The target is a CENP-V/GFA domain-containing protein from Rhodobacterales.

Target sequence: MKGQCLCGAVTVEIEPAQQVLGACHCAMCRKWTSGPLMAVHTTQPIRAEGPVKTYASSQWAERAFCPECGSSLWYAFTAEGAHKGHCFVSAGLFEGTRDLPLSSEVYIDSKPAGYAFAGDHVRLTEAQMMAAAADGMSMGSTGSEGEQQ

Starting binder sequence: GYEEDRREARRLLKRVLALKKKARKSSGKEKRRLKKEIRKLMRMVLDLFDKNPLFSEQWFMALMWFMMDQ

In silico complex, binder last:
Amino acid sequence: MKGQCLCGAVTVEIEPAQQVLGACHCAMCRKWTSGPLMAVHTTQPIRAEGPVKTYASSQWAERAFCPECGSSLWYAFTAEGAHKGHCFVSAGLFEGTRDLPLSSEVYIDSKPAGYAFAGDHVRLTEAQMMAAAADGMSMGSTGSEGEQQ
Amino acid sequence: GYEEDRREARRLLKRVLALKKKARKSSGKEKRRLKKEIRKLMRMVLDLFDKNPLFSEQWFMALMWFMMDQ
């Protein structure tokens, strides 16, 4: 799948791990993009050309952007361990993501009240994601799917 | 073993969540202190996940998304 930043100076080629979008409403993503990060998940290496700049947003991850136009490119885990090489890549870089379904929204408790996405997909709060990580359950089987506790 | 490590990961993540709530209501030196403690706890969580090959791929996805606001 091939795409580019707003000005075209950065080209990006990826192989999505799954043909779906995720949306992250966390405070860092909203500061970065003014809205949620709409992303495809990758585990294969990203092939990028052009002026890519990175910001170490935590001890374990960086956020890449085009320094010419400001386009967000990807969030990448950089710390050693099982998470290294996993990326959340900005879906808007690619025409090929226009028809992909939204499969999950995370940090829904951080979403501004003024908008909502359509669809019958999982929506997880910070606490629900923590529970899924701690209990070894899928994001769709945390006991928070709809009315479950 | 696996069950002991799972209980430890749950305990650490609960503490991280509590500290994050407190940090949002704090400023200056106290906020920086809380963020430093959160980083320490999250490193311990990552070490538990790397130690235990029995943790599922779904655990990694949930943890990875959780880490985006850390």

All structures and binding outcomes here are computed predictions, not measurements.

What does M67W do in the binder's third helix, where methionine rests against target W60 and F77?

Predicted binding stays about the same, so the starting design remains the reference. Tryptophan touches both rings and adds a backbone hydrogen bond with target Y75. Other contacts come and go, including the loss of binder D69's hydrogen bond to the target M28 backbone, so gains and losses may cancel.

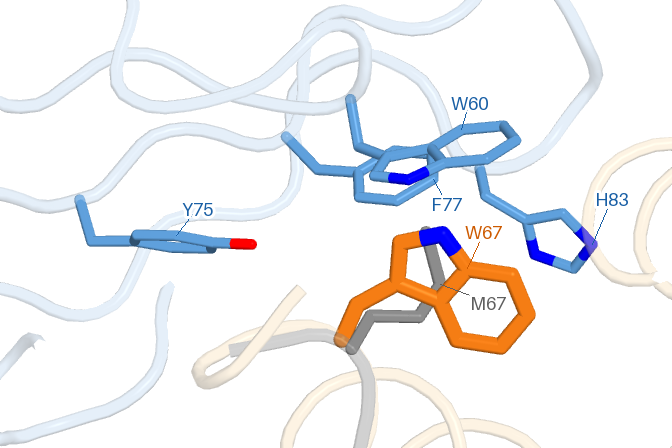
M67W is shown with target W60, Y75, F77 and H83, with the old side chain gray, the new one orange and target residues blue. The close-ups each come from a single predicted structure, whose polar contacts are dashed; the text counts only contacts that most of the models share.

What happens when R39E and M61R come together, given that binder R39 in the second helix touches target Q59, and M61 in the third lies against target H41 and F88?

This design is predicted to bind far more tightly and becomes the reference. Binder E39 hydrogen-bonds to target Q59 and touches W60, while binder R61 keeps methionine's partners and adds a hydrogen bond to target Q18. Arginine may fit because its long stem preserves packing while its tip reaches a polar partner, but the trial cannot divide the credit between the changes.

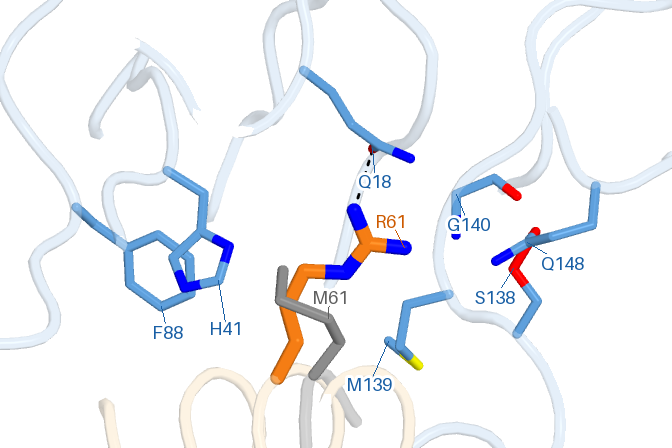
M61R is shown among target residues including Q18, H41 and F88.

Does K14R matter in the binder's first helix, where lysine leans on target M130?

The prediction is essentially unchanged, and lysine stays. Arginine meets the same methionine, probably because both side chains offer it a similar hydrocarbon stem.

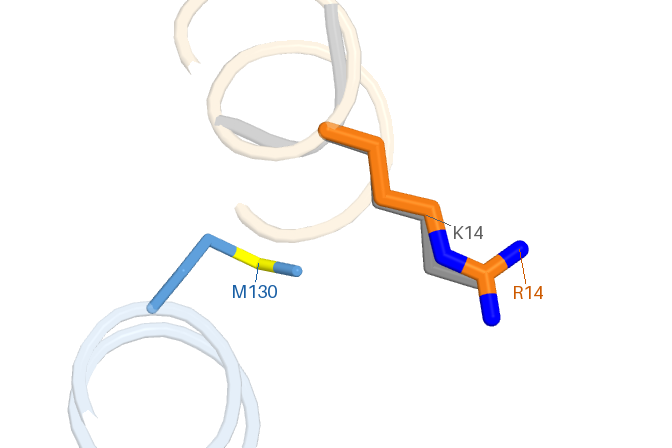
K14R is shown beside target M130.

How does Q70M fare at the binder's tail, where glutamine touches target W60?

The variant is predicted to bind more tightly, and M70 joins the reference. Methionine also touches target W60, while binder K20 loses its packing against target E126. A nonpolar side chain likely suits the tryptophan ring better than a polar amide does.

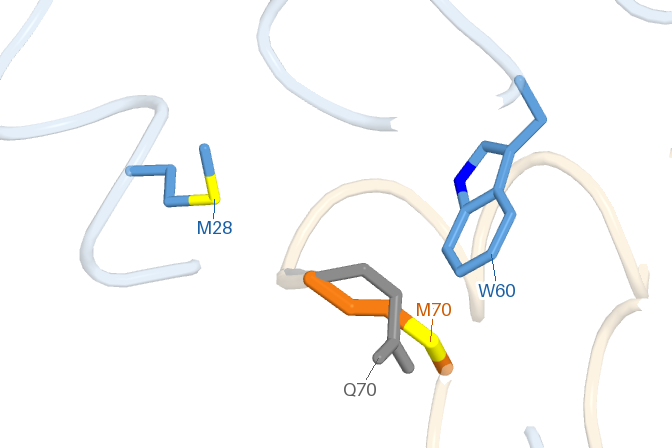
Q70M is shown with target M28 and W60.

What if M70H replaces that methionine beside target W60?

With histidine, the design is predicted to bind more weakly, so methionine stays. The contact with target W60 persists, and binder D69 even gains hydrogen bonds to the backbone of target A27 and M28. Histidine, like glutamine, may be too polar for this spot.

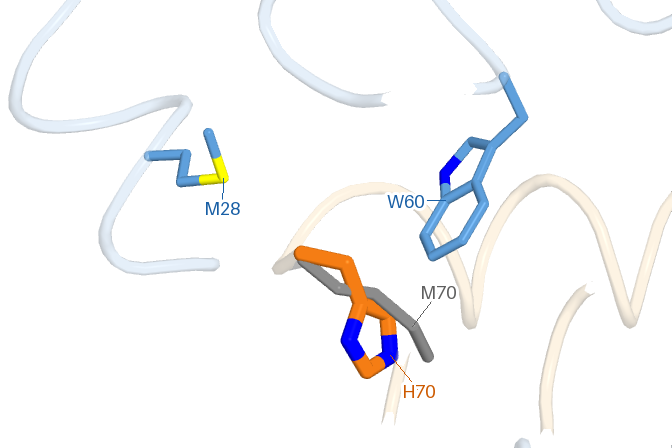
M70H is shown with target M28 and W60.

And what does M70F do to the same meeting between methionine and target W60?

Predicted binding is level with the reference, which keeps M70. Phenylalanine lies against target W60, and binder M64 picks up a contact with target F77. Methionine and phenylalanine both fare better than the polar residues tried here, suggesting that nonpolar character matters more than having a ring.

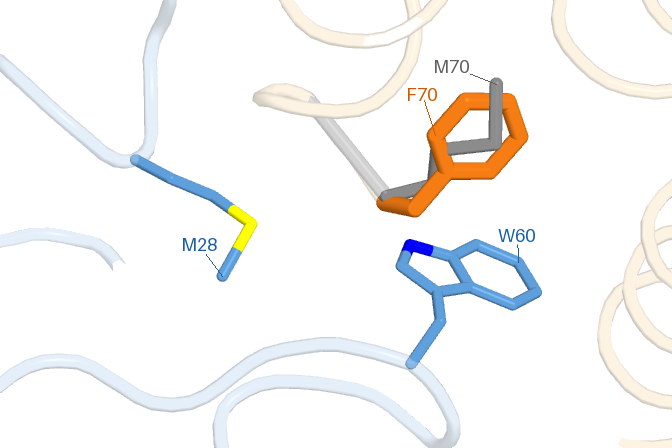
M70F is shown with target M28 and W60.

What comes of R43K in the binder's second helix, where arginine only grazes target Q59 and A79?

There is no clear shift in predicted binding, and R43 is retained. Lysine makes no lasting contact with the target, and binder Q58 loses touch with target S138. These marginal contacts seem to contribute little.

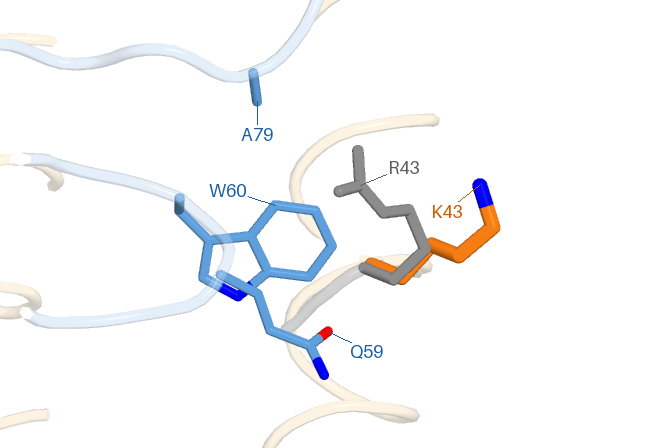
R43K is shown with target Q59, W60 and A79.

Binder L13 touches target M130, A133 and A134, while binder F66 lies against target E126, M129 and M130 and has a backbone hydrogen bond with Y107. What do L13A and F66Y do together?

The pair is predicted to bind more weakly, and neither change is kept. Tyrosine preserves phenylalanine's contacts, but alanine reaches only target M130, which gains a contact with binder V16 and loses one with binder K14. Shortening the leucine may leave this target helix poorly covered. Tyrosine's hydroxyl could also be costly beside the methionines, and the trial does not separate these explanations.

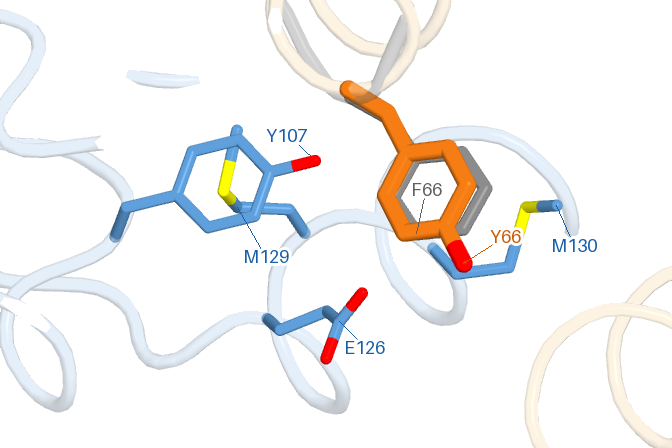
F66Y is shown with target Y107, E126, M129 and M130.

How does W59Q affect the binder's third helix, where tryptophan touches target D135 and G136 and hydrogen-bonds to the G136 backbone?

The glutamine design is predicted to bind more tightly and takes over as the reference. Binder Q59 hydrogen-bonds to the backbone of target A133 and A134 and touches A133 and G136. Binder R6 also gains a salt bridge with target D135, while binder L13 and Q58 lose contact with target A133 and S138, respectively. Backbone carbonyls are often exposed where a helix ends, as the target's does here, and a flexible amide may reach them more easily than a bulky ring.

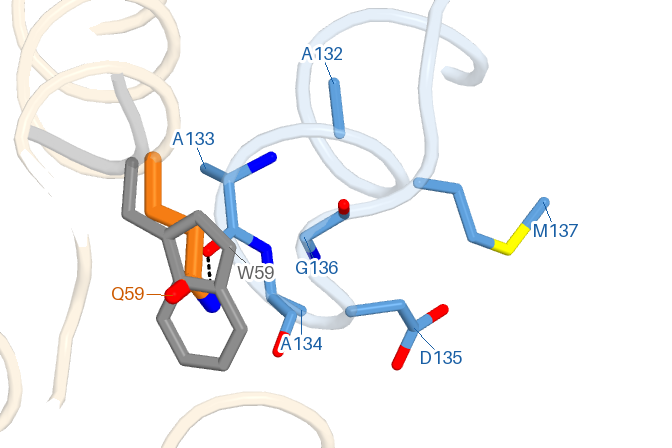
W59Q is shown with target A132 through M137.

Does M42L make a difference in the binder's second helix, where methionine sits against target W60?

The two designs are predicted to bind about equally, so M42 stays. Leucine still meets target W60, although binder L46 loses that partner and binder M67 loses target F77. Either nonpolar side chain appears adequate.

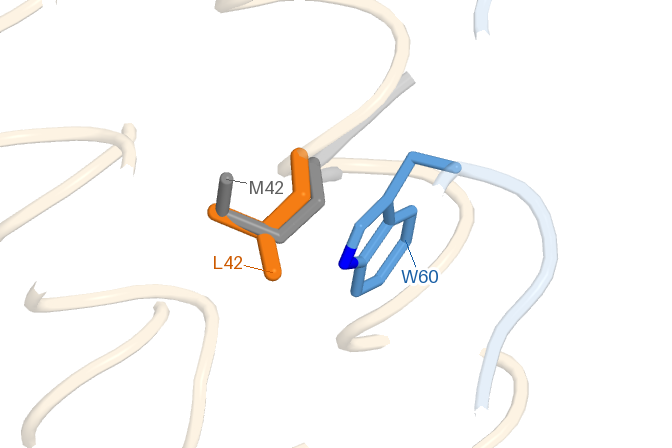
M42L is shown beside target W60.

What about R10Q in the binder's first helix, where arginine touches target A134 and forms a salt bridge with D135?

Predicted binding holds steady, and the reference keeps arginine. Glutamine retains the contact with target A134 but gives up the salt bridge. That pairing may be dispensable because binder R6 also pairs with target D135.

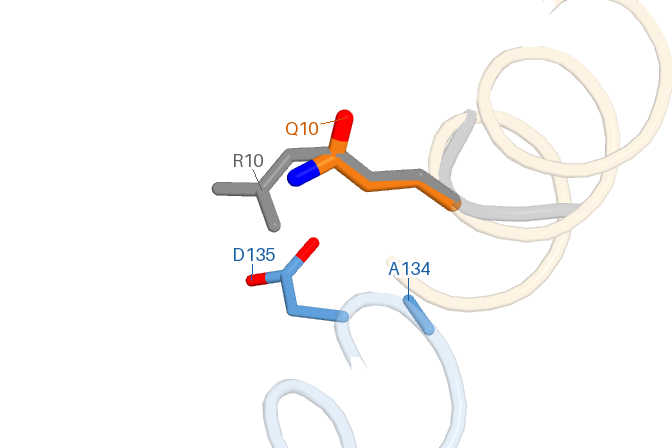
R10Q is shown with target A134 and D135.

What does L17Y do further along that helix, where leucine meets target E126 and A127?

It leaves predicted binding much as it was and is not carried forward. Tyrosine touches the same residues, so its ring and hydroxyl apparently find nothing extra to hold.

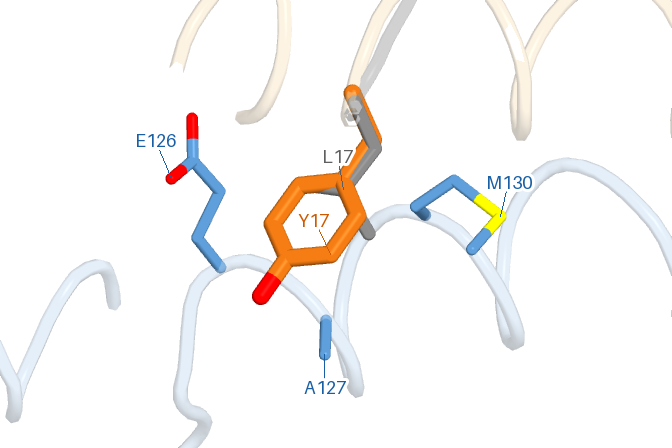
L17Y is shown with target E126, A127 and M130.

How does A62E fare in the binder's third helix, where alanine lies against target A132 and A133?

Binding is predicted to be comparable, and alanine remains. Glutamate keeps both contacts without gaining a hydrogen bond or salt bridge. The site seems to have room for a longer, charged side chain without rewarding it.

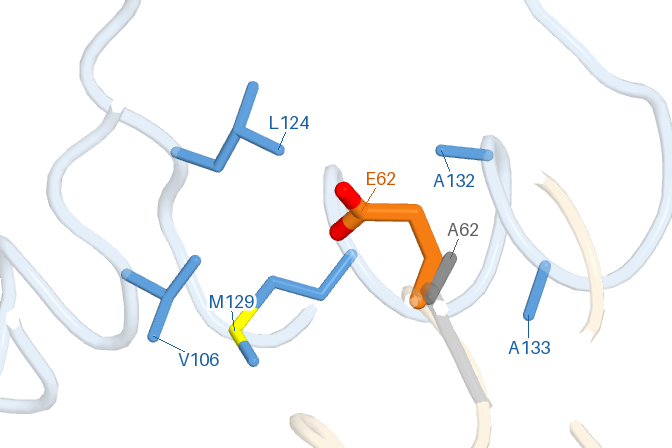
A62E is shown with target V106, L124, M129, A132 and A133.

What follows from F49Y in the binder's second helix, where phenylalanine just brushes target A133?

The prediction hardly moves, so F49 stays. Tyrosine hydrogen-bonds to the target A133 backbone, while binder Q59 loses its own bond there. One donor probably just replaces another.

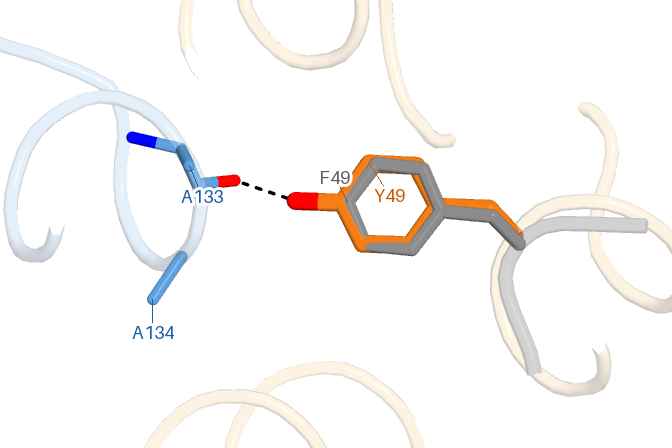
F49Y is shown with target A133 and A134.

Does L46F alter things in the same helix, where leucine contacts target W60 and F77?

The design is predicted to bind about as tightly as the reference, which keeps leucine. Phenylalanine touches both rings and reaches target A79, and binder M68 gains a contact with target C29. The contacts do not explain why the added packing brings no benefit.

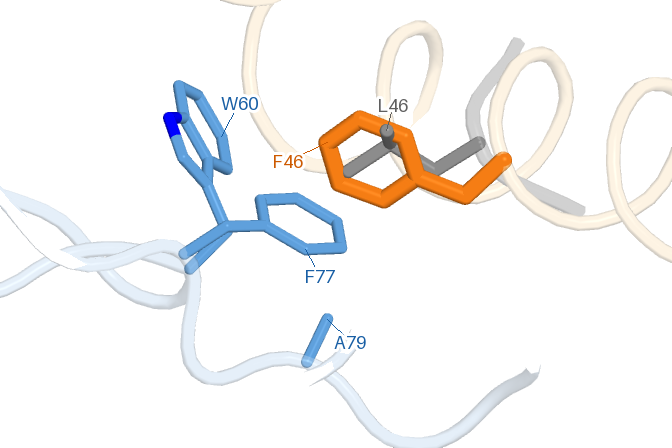
L46F is shown with target W60, F77 and A79.

What does E39L do, given that the binder's glutamate hydrogen-bonds to target Q59 and touches both it and W60?

Predicted binding is similar, and E39 is retained. Leucine keeps only the contact with target W60, suggesting that neither the negative charge nor the hydrogen bond is essential. The earlier gain from R39E with M61R could therefore reflect adding R61, removing R39, or both.

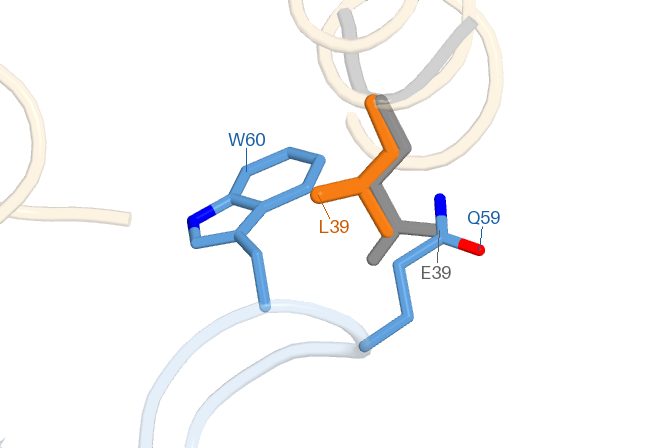
E39L is shown with target Q59 and W60.

Which design ranks best overall?

It is the reference carrying R39E, W59Q, M61R and Q70M, which is predicted to bind far more tightly than the starting design.

Its sequence is: GYEEDRREARRLLKRVLALKKKARKSSGKEKRRLKKEIEKLMRMVLDLFDKNPLFSEQQFRALMWFMMDM

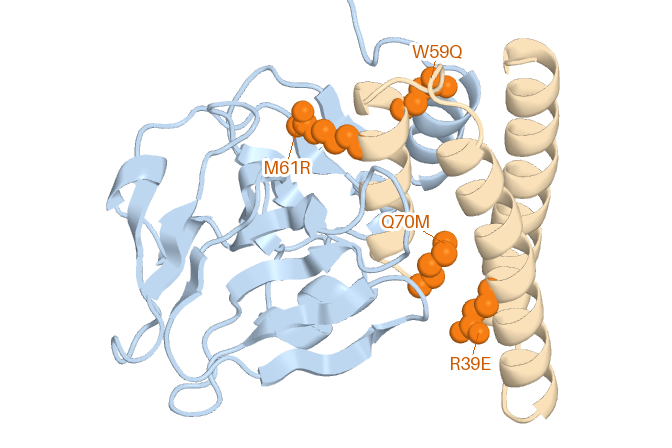
The final complex is shown with the target pale blue, the binder pale orange and side chains that differ from the start as orange spheres.

What, then, does this target want from a binder?

The predictions favor a largely nonpolar third helix. Binder F60, M64, W65, M67 and M68 cover a surface that includes target C24, W60, Y75, F77 and F88, while binder F66 meets target M129 and M130. Of these, only M67 and F66 are varied, so the importance of the others is inferred from modeled contacts alone.

Around target W60, the predictions favor methionine or phenylalanine at binder position 70, and accept either of the nonpolar residues tried at 42 and at 46. Polar groups appear in the favored design where they reach a partner: binder Q59 at the backbone of target A133 and A134, and binder R61 at target Q18. Alongside R61, glutamate and leucine serve about equally at position 39.

The predictions argue against glutamine or histidine at binder position 70, tryptophan at 59, R39 combined with M61, and L13A combined with F66Y. Extra bulk at 17, 46, 62 or 67 brings no predicted gain, and neither does a hydrogen bond that merely displaces another.